A binder for this site faces a mixed chemical problem: it must cover exposed aromatic and aliphatic side chains while accommodating the charged and polar groups that sit among them. The target is an Fe-S metabolism associated domain-containing protein from Marispirochaeta, and the binder is a helical minibinder of 69 residues.

Target sequence: MCVRISDLREDLNLLSSWEERFEYVIDLGKDLPAFPENRKTEEYRVRGCMSRVWVYPRWEETDNTRVFRLLVESDSAIVKGLAAVLVMRYDGVPEADLPEDSSDGLFSELGFAEHISPSRRNGLAALEGRIRSFIDG

Starting binder: MKHYPLSQEEYLALTKLLVDMIEARRRGEPNNPSEDLRRRIEAAQRRFGIEGMTSSEIIRFLLEVLLNQ

The predicted pose of the binder on its target:
């Protein structure tokens, strides 16, 4: 997973415009693993978004640690694409290596912050907050 | 860019249109869309008054509108 996020930065730095970067991220969302229909429930729903968003966080046990796994789903390809950036930050990462800082800096670095409404940025923060709550709990 | 208030239903439909147009461009078919896609493009063009835009311009326009919701 850490290698995937650095590959993302490299790929996006080769793109000349913010529009191309968003198109790339939308494509990442399309390539995410399928979200189980039986998990599209209020338990996994993230509030505060115009579109519907679900997250399914879980631990996979290994010999002496556990690895975080994360599925996300949305009825908006734009939201799902932005959420895919979070998946690349968190999914498949051993517990000791999980990010401790917010993704706000990453979204600013990628050039998305000026093109996403404050309301939509708050929805992404709520989504990440839900992920952090599971990890910390 | 103008602010275009959208209902939830419009937002989702236009988001799907954007994705379908990006896919068509990726396949090298931006000027030969399916009949369904063509009708949806034309409806969006009428909705926003953008009949003169190319496929690439429409993609950029839709992305701007949708991200500002």
């Amino acid at each position: 997973m850490c290698v995937r996020i650095s590959d993302l930065r490299e790929d996006l730095n080769l793109l000349s415009s913010w529009e191309e970067r968003f198109e790339y991220v939308i494509d990442l969302g399309k390539d995410l693993p399928a979200f189980p229909e039986n998990r599209k429930t209020e338990e996994y729903r993230v509030r505060g978004c115009m579109s519907r968003v679900w997250v399914y966080p879980r631990w996979e046990e290994t010999d002496n640690t556990r690895v975080f796994r994360l599925l996300v789903e949305s009825d908006s390809a734009i939201v799902k694409g932005l959420a895919a950036v979070l998946v690349m930050r968190y999914d498949g990462v051993p517990e000791a290596d999980l990010p401790e800082d917010s993704s706000d800096g990453l979204f600013s670095e990628l050039g998305f912050a000026e093109h996403i409404s404050p309301s939509r940025r708050n929805g992404l923060a709520a989504l990440e907050g839900r992920i952090r709550s599971f990890i910390d709990g | 860019m103008k602010h275009y208030p959208l209902s939830q239903e419009e937002y989702l439909a236009l988001t799907k249109l954007l994705v379908d147009m990006i896919e068509a461009r990726r396949r090298g078919e931006p000027n030969n869309p399916s009949e369904d896609l063509r009708r949806r493009i034309e409806a969006a063009q009428r909705r926003f008054g953008i009949e003169g835009m190319t496929s690439s311009e429409i993609i950029r326009f839709l992305l701007e509108v949708l991200l500002n919701q």

Every structure and every effect on binding described here is computed, not measured. At the start, the binder's helix 1 runs from target M50, past D75 to I78, to the target's charged E23, D27 and K30. Its helix 3 lies against target W18, E19 and F22 and ends near S117 and R120. Each variant is made from, and compared with, the incumbent, the best design so far.

First comes the binder carrying L12I and V19L, which is predicted to underperform the incumbent. In helix 1, L12 rests on target D75 and S76, and V19 on target K30. The variant cannot be placed reliably on the target, so there are no new contacts to explain the loss, and neither replacement can be singled out.

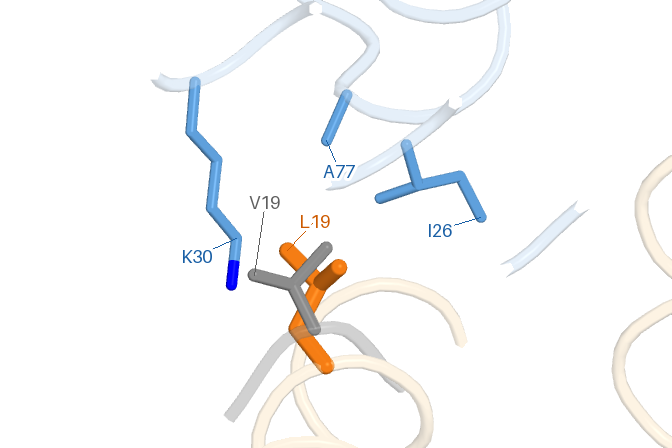
V19L near target I26, K30 and A77, with the old side chain in gray, the new one in orange and target residues in blue. Dashes in these pictures mark polar contacts in a single prediction; the text goes by what most predictions agree on, which may be fewer bonds.

The computed verdict on I22V is reduced binding. Binder I22, in helix 1, leans against target E23. Valine is one carbon shorter and may not reach as well, though the variant yields no dependable bound structure in which to check this.

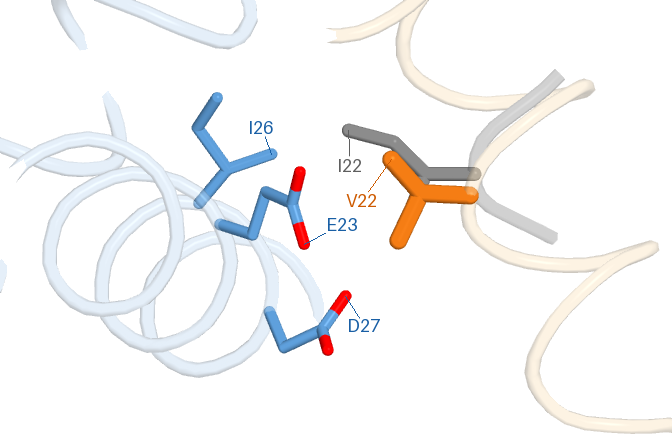
I22V beside target E23, I26 and D27.

Once L63F is made, the modelled interaction is greatly strengthened. Leucine at this helix 3 position touches target W18, E19 and F22; phenylalanine keeps those partners and extends to E23 and I26. Elsewhere, binder L67 gains target I116, binder V19 leaves target K30, and binder E64 no longer sits near the like charge of target E19. The larger, flat ring probably fills this partly aromatic surface more completely. This variant becomes the incumbent.

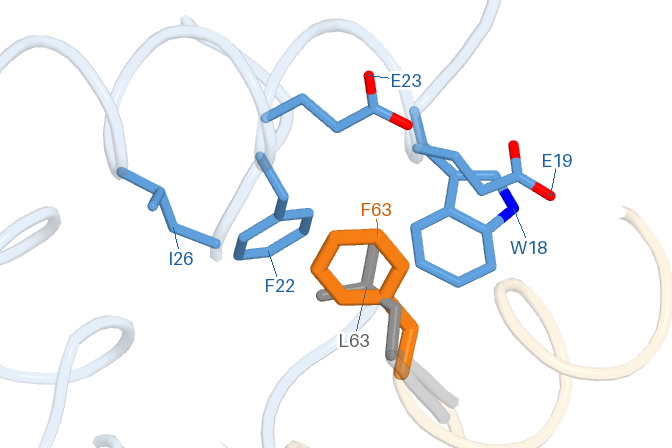
L63F among target W18, E19, F22, E23 and I26.

Where E64K is made, predicted affinity is essentially preserved. Glutamate and lysine both lie against target W18 from helix 3, which suggests that the contact uses their flexible hydrocarbon stems and cares little about charge. The incumbent keeps E64.

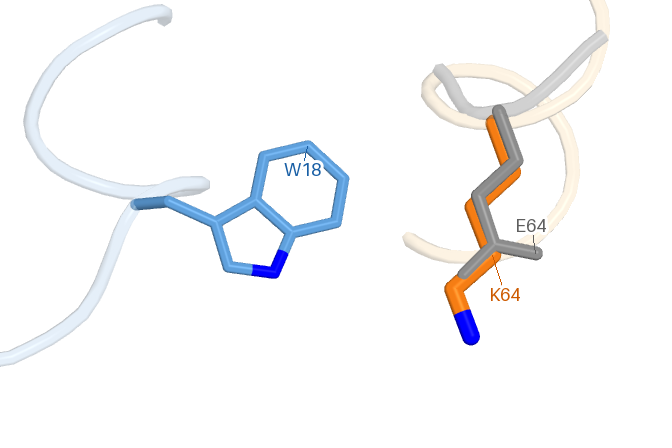
E64K next to target W18.

The M21L variant looks, in prediction, like neither a better nor a worse binder than the incumbent. Neither side chain at this helix 1 position makes a lasting contact with the target, and M21 stays.

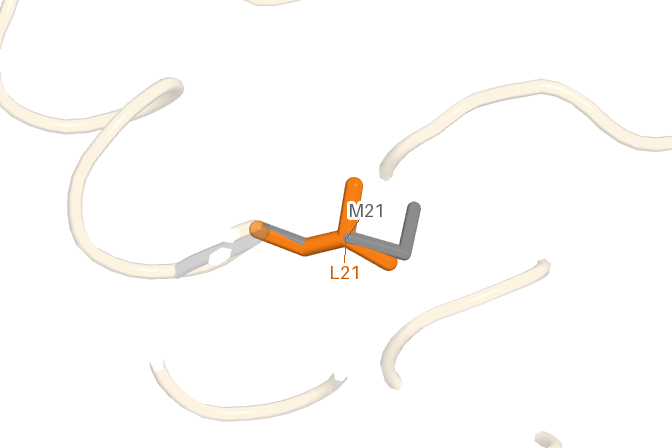
M21L, with no target residue near enough to draw.

All told, the variant with L66A and N68Q is expected to bind far more weakly. In helix 3, L66 covers target I78 and makes a backbone hydrogen bond to target R120; alanine only grazes the surface, as position 68 does before and after. The binder shifts, bringing its L18 and V19 onto target F22 while its Y11 loses target R120. Removing the leucine's bulk is a plausible cause, but the replacements are not tested separately.

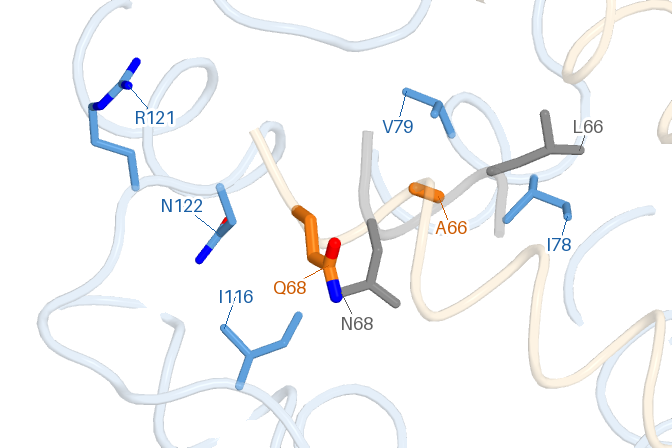
L66A and N68Q near target I78, V79, I116, R121 and N122, with the old binder laid onto the new pose.

Next is the binder carrying Y11L and R60K, which is predicted to fall short of the incumbent. Y11, in helix 1, contacts target M50 and hydrogen bonds to target S76 and R120; leucine, lacking the ring and hydroxyl, retains only M50. In helix 3, K60 still touches target E19 but loses the arginine's salt bridge. Either loss of polar pairing could be responsible.

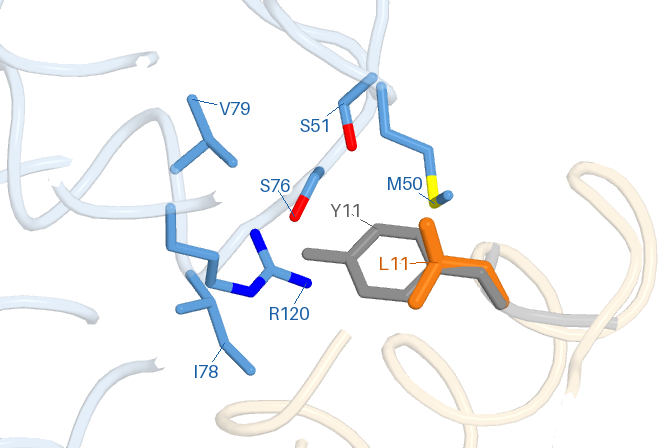
Y11L with target M50, S76 and R120 among its neighbours.

The computed verdict on P5I with T15V is improved binding. Binder position 5, in a loop, has no steady partner on the target either way. In helix 1, T15 meets target A77 and I78, and valine adds S76. Exchanging a hydroxyl for a methyl plausibly suits this largely nonpolar spot, though P5I may also contribute. Both replacements join L63F in the incumbent.

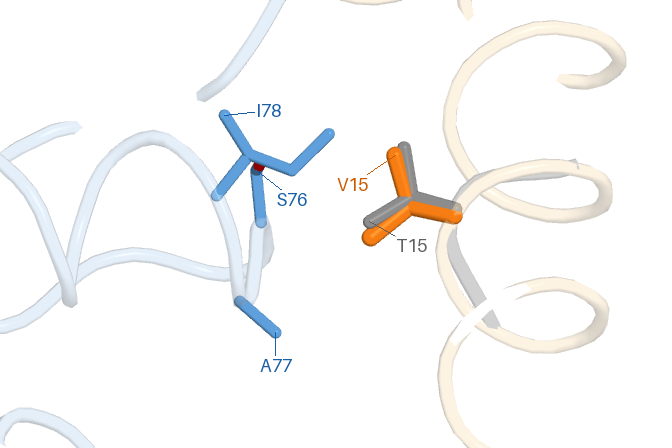
T15V against target S76, A77 and I78.

Once Q8E is made, the modelled interaction remains about as strong as before. Q8, in helix 1, touches target M50 and hydrogen bonds to its backbone; glutamate gives this up and sits near the like charge of target D75. The contacts would suggest a penalty, so they do not explain the result. Q8 is retained.

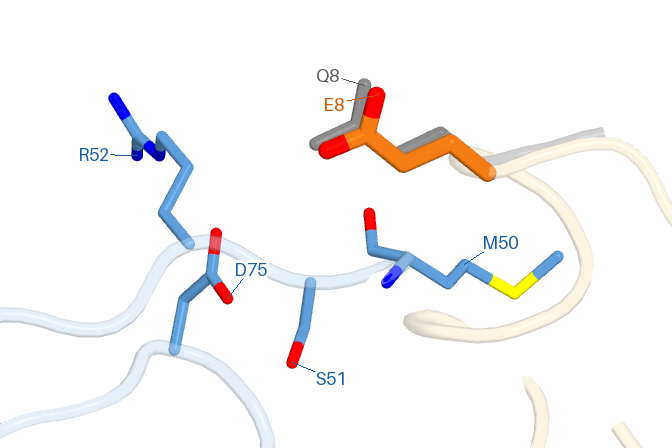
Q8E near target M50, S51, R52 and D75.

Where L12I and L66G are made, predicted affinity drops sharply. Binder I12 keeps target D75 and S76 and adds S51, but G66 loses the hold on target I78 and R120. The binder shifts again, breaking the hydrogen bond from its Y11 to target R120 and the salt bridge from its R60 to target E19. Glycine offers no side chain and tends to destabilize helices, making it the likelier culprit, although L12I is not cleared.

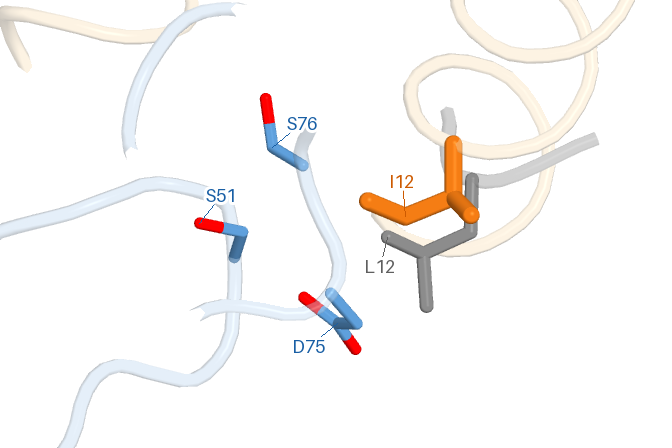
L12I beside target S51, D75 and S76.

The Q69S variant looks, by computation, about as good a binder as the incumbent. The binder's terminal glutamine only brushes the target, whereas serine hydrogen bonds to target R120. Binder Y11 loses its own bond to that arginine, so gain and loss may cancel. Q69 stays.

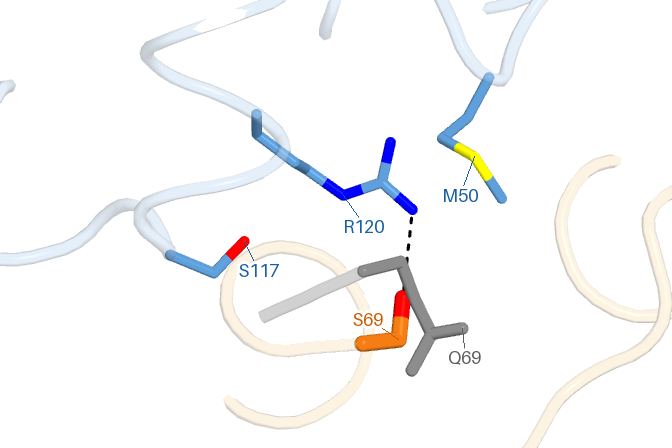
Q69S near target M50, S117 and R120.

All told, the E64W variant is expected to bind more weakly. Glutamate lies against target W18, as lysine does, but tryptophan scarcely meets it. A bulky, rigid ring apparently cannot settle where a slender chain can, even beside another aromatic.

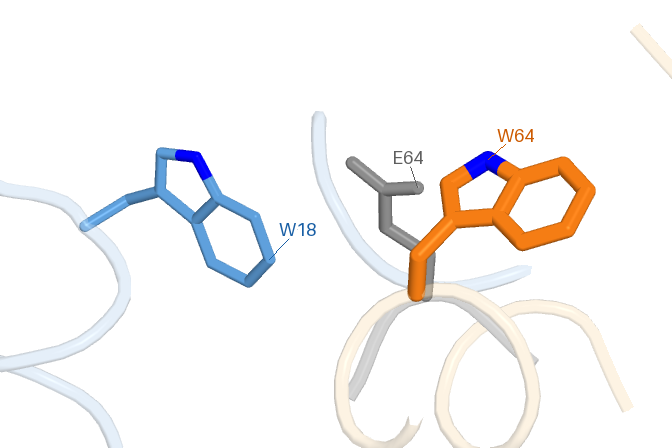
E64W next to target W18.

Now take the binder carrying R26G, which roughly matches the incumbent in predicted binding. R26, in helix 1, forms a salt bridge with target D27 but also lies near the positive target K30. Glycine removes attraction and repulsion together, perhaps leaving little net change. R26 is kept.

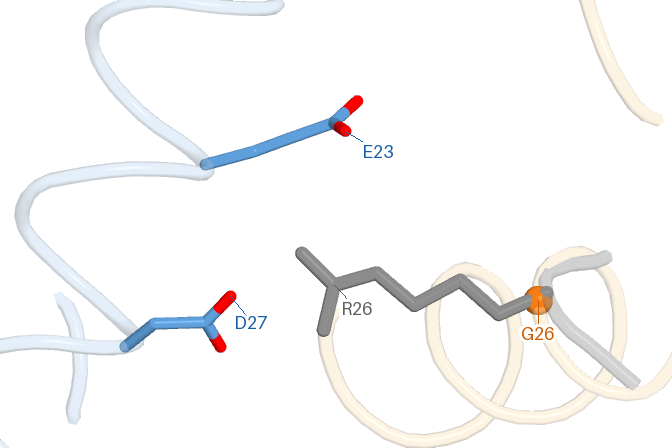
R26G near target E23 and D27.

The computed verdict on I59T with L67F is greatly reduced binding. Both lie in helix 3, where I59 has only a glancing contact to lose. L67 nestles among target W18, F22, H115 and I116; phenylalanine keeps F22 and the backbone hydrogen bond to target S117, but trades the others for I78 and L82. Binder E64 also comes near the like charge of target E19. The ring may fit poorly in the leucine's niche, though I59T could share the blame.

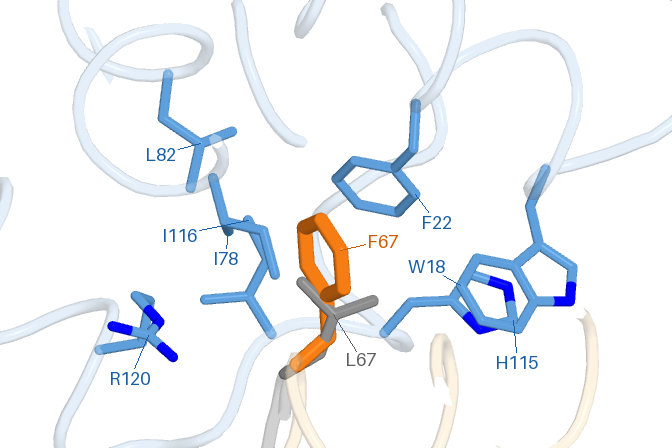
L67F among target W18, F22, I78, L82, H115 and I116.

Once L12Y is made, the modelled interaction is undermined. Tyrosine preserves the packing against target D75 and S76 and adds a hydrogen bond to the backbone of target R52. The contacts do not account for the loss, a reminder that an extra hydrogen bond need not be a net gain.

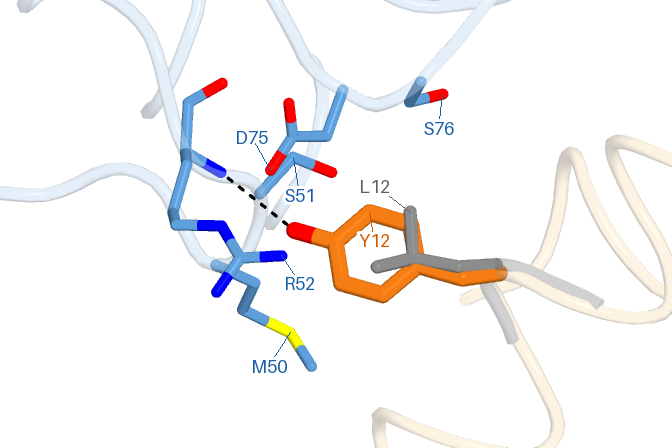
L12Y with target R52, D75 and S76 among its neighbours.

Where V15A is made, predicted affinity falls steeply. Valine sits on target S76, A77 and I78, while alanine holds no steady contact. This single replacement shows that binder position 15 matters, probably because a branched side chain is needed to span the gap.

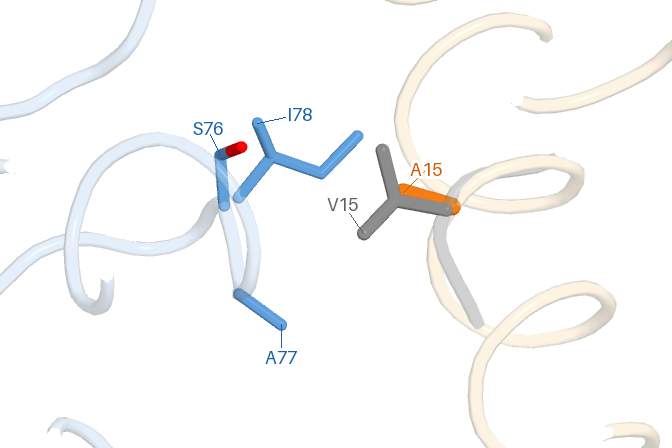
V15A facing target S76, A77 and I78.

The variant with L66P and L67V looks, in prediction, like a far worse binder than the incumbent. The leucines cover target I78 and the niche around target F22 and I116, and without them no reliable bound arrangement emerges. Proline may distort helix 3 and valine may be too short, but their effects cannot be separated.

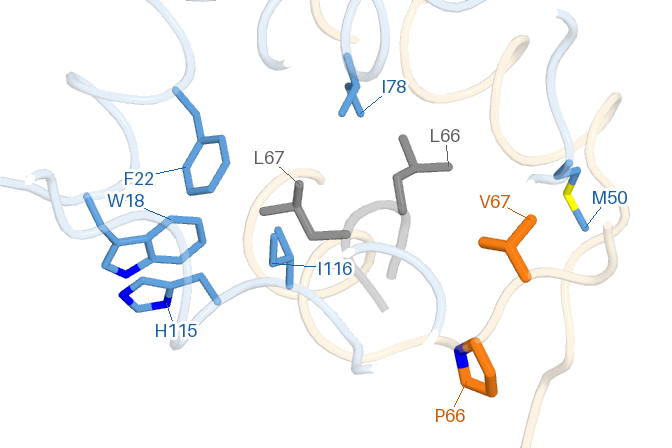
L66P and L67V near target W18, F22, I78, H115 and I116, with the variant laid onto the earlier design's pose.

All told, the F63L variant is expected to bind far more weakly. Restoring leucine keeps target W18 and E19 but gives up F22, E23 and I26. The ring's predicted advantage therefore persists alongside P5I and T15V.

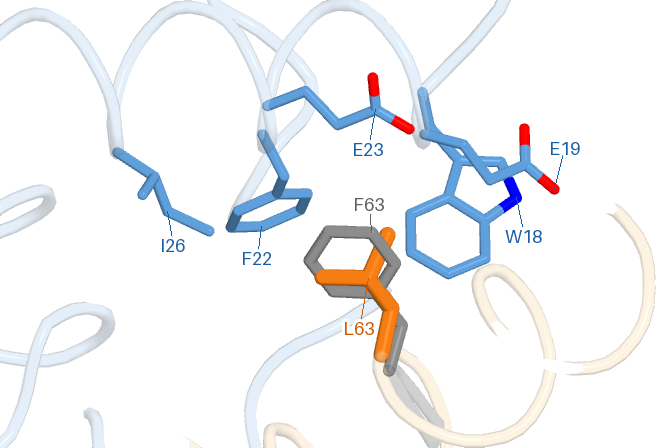
F63L among target W18, E19, F22, E23 and I26.

Here is the binder carrying R25H and L67Q, which is predicted to underperform the incumbent by a wide margin. R25, in helix 1, forms a salt bridge with target E23, and L67 occupies a mostly nonpolar niche. Histidine is usually uncharged and glutamine's amide is costly to bury, so either could hurt; with no trustworthy placement of the variant, this remains inference.

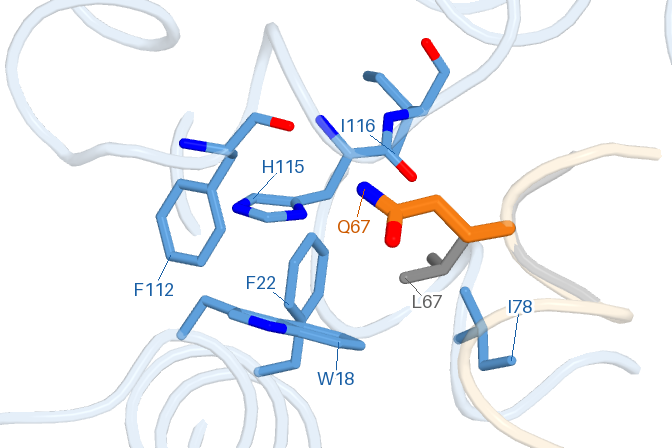
L67Q near target W18, F22, H115 and I116, with the variant laid onto the earlier design's pose.

The best design overall carries P5I, T15V and L63F. It is predicted to bind far better than the starting binder, and its interface is modelled with confidence.

Final binder: MKHYILSQEEYLALVKLLVDMIEARRRGEPNNPSEDLRRRIEAAQRRFGIEGMTSSEIIRFLFEVLLNQ

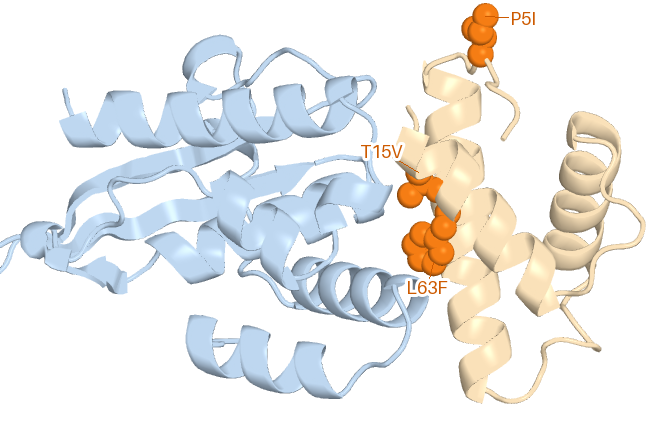
The final complex, with the target in pale blue, the binder in pale orange and the side chains that differ from the start as orange spheres.

For this target, the predictions favor nonpolar side chains of well-matched size. The clearest preferences are phenylalanine at binder position 63, spread across target W18, F22 and I26, and a branched residue such as valine at binder position 15, against target S76 to I78. They also favor keeping binder L12 and I22 and, on the evidence of paired replacements only, L66 on target I78, L67 beside target H115 and I116, and the polar links of binder Y11, R25 and R60.

Binder positions 8, 21, 26 and 69 tolerate the replacements tried, and position 64 accepts a flexible chain of either charge. The predictions argue against shrinking binder positions 15, 22 or 63, and probably against shrinking 66 or changing the shape or polarity of 67. They also discourage adding rings indiscriminately: an aromatic is favored at binder position 63, whereas tyrosine at 12 and tryptophan at 64 both lower predicted binding.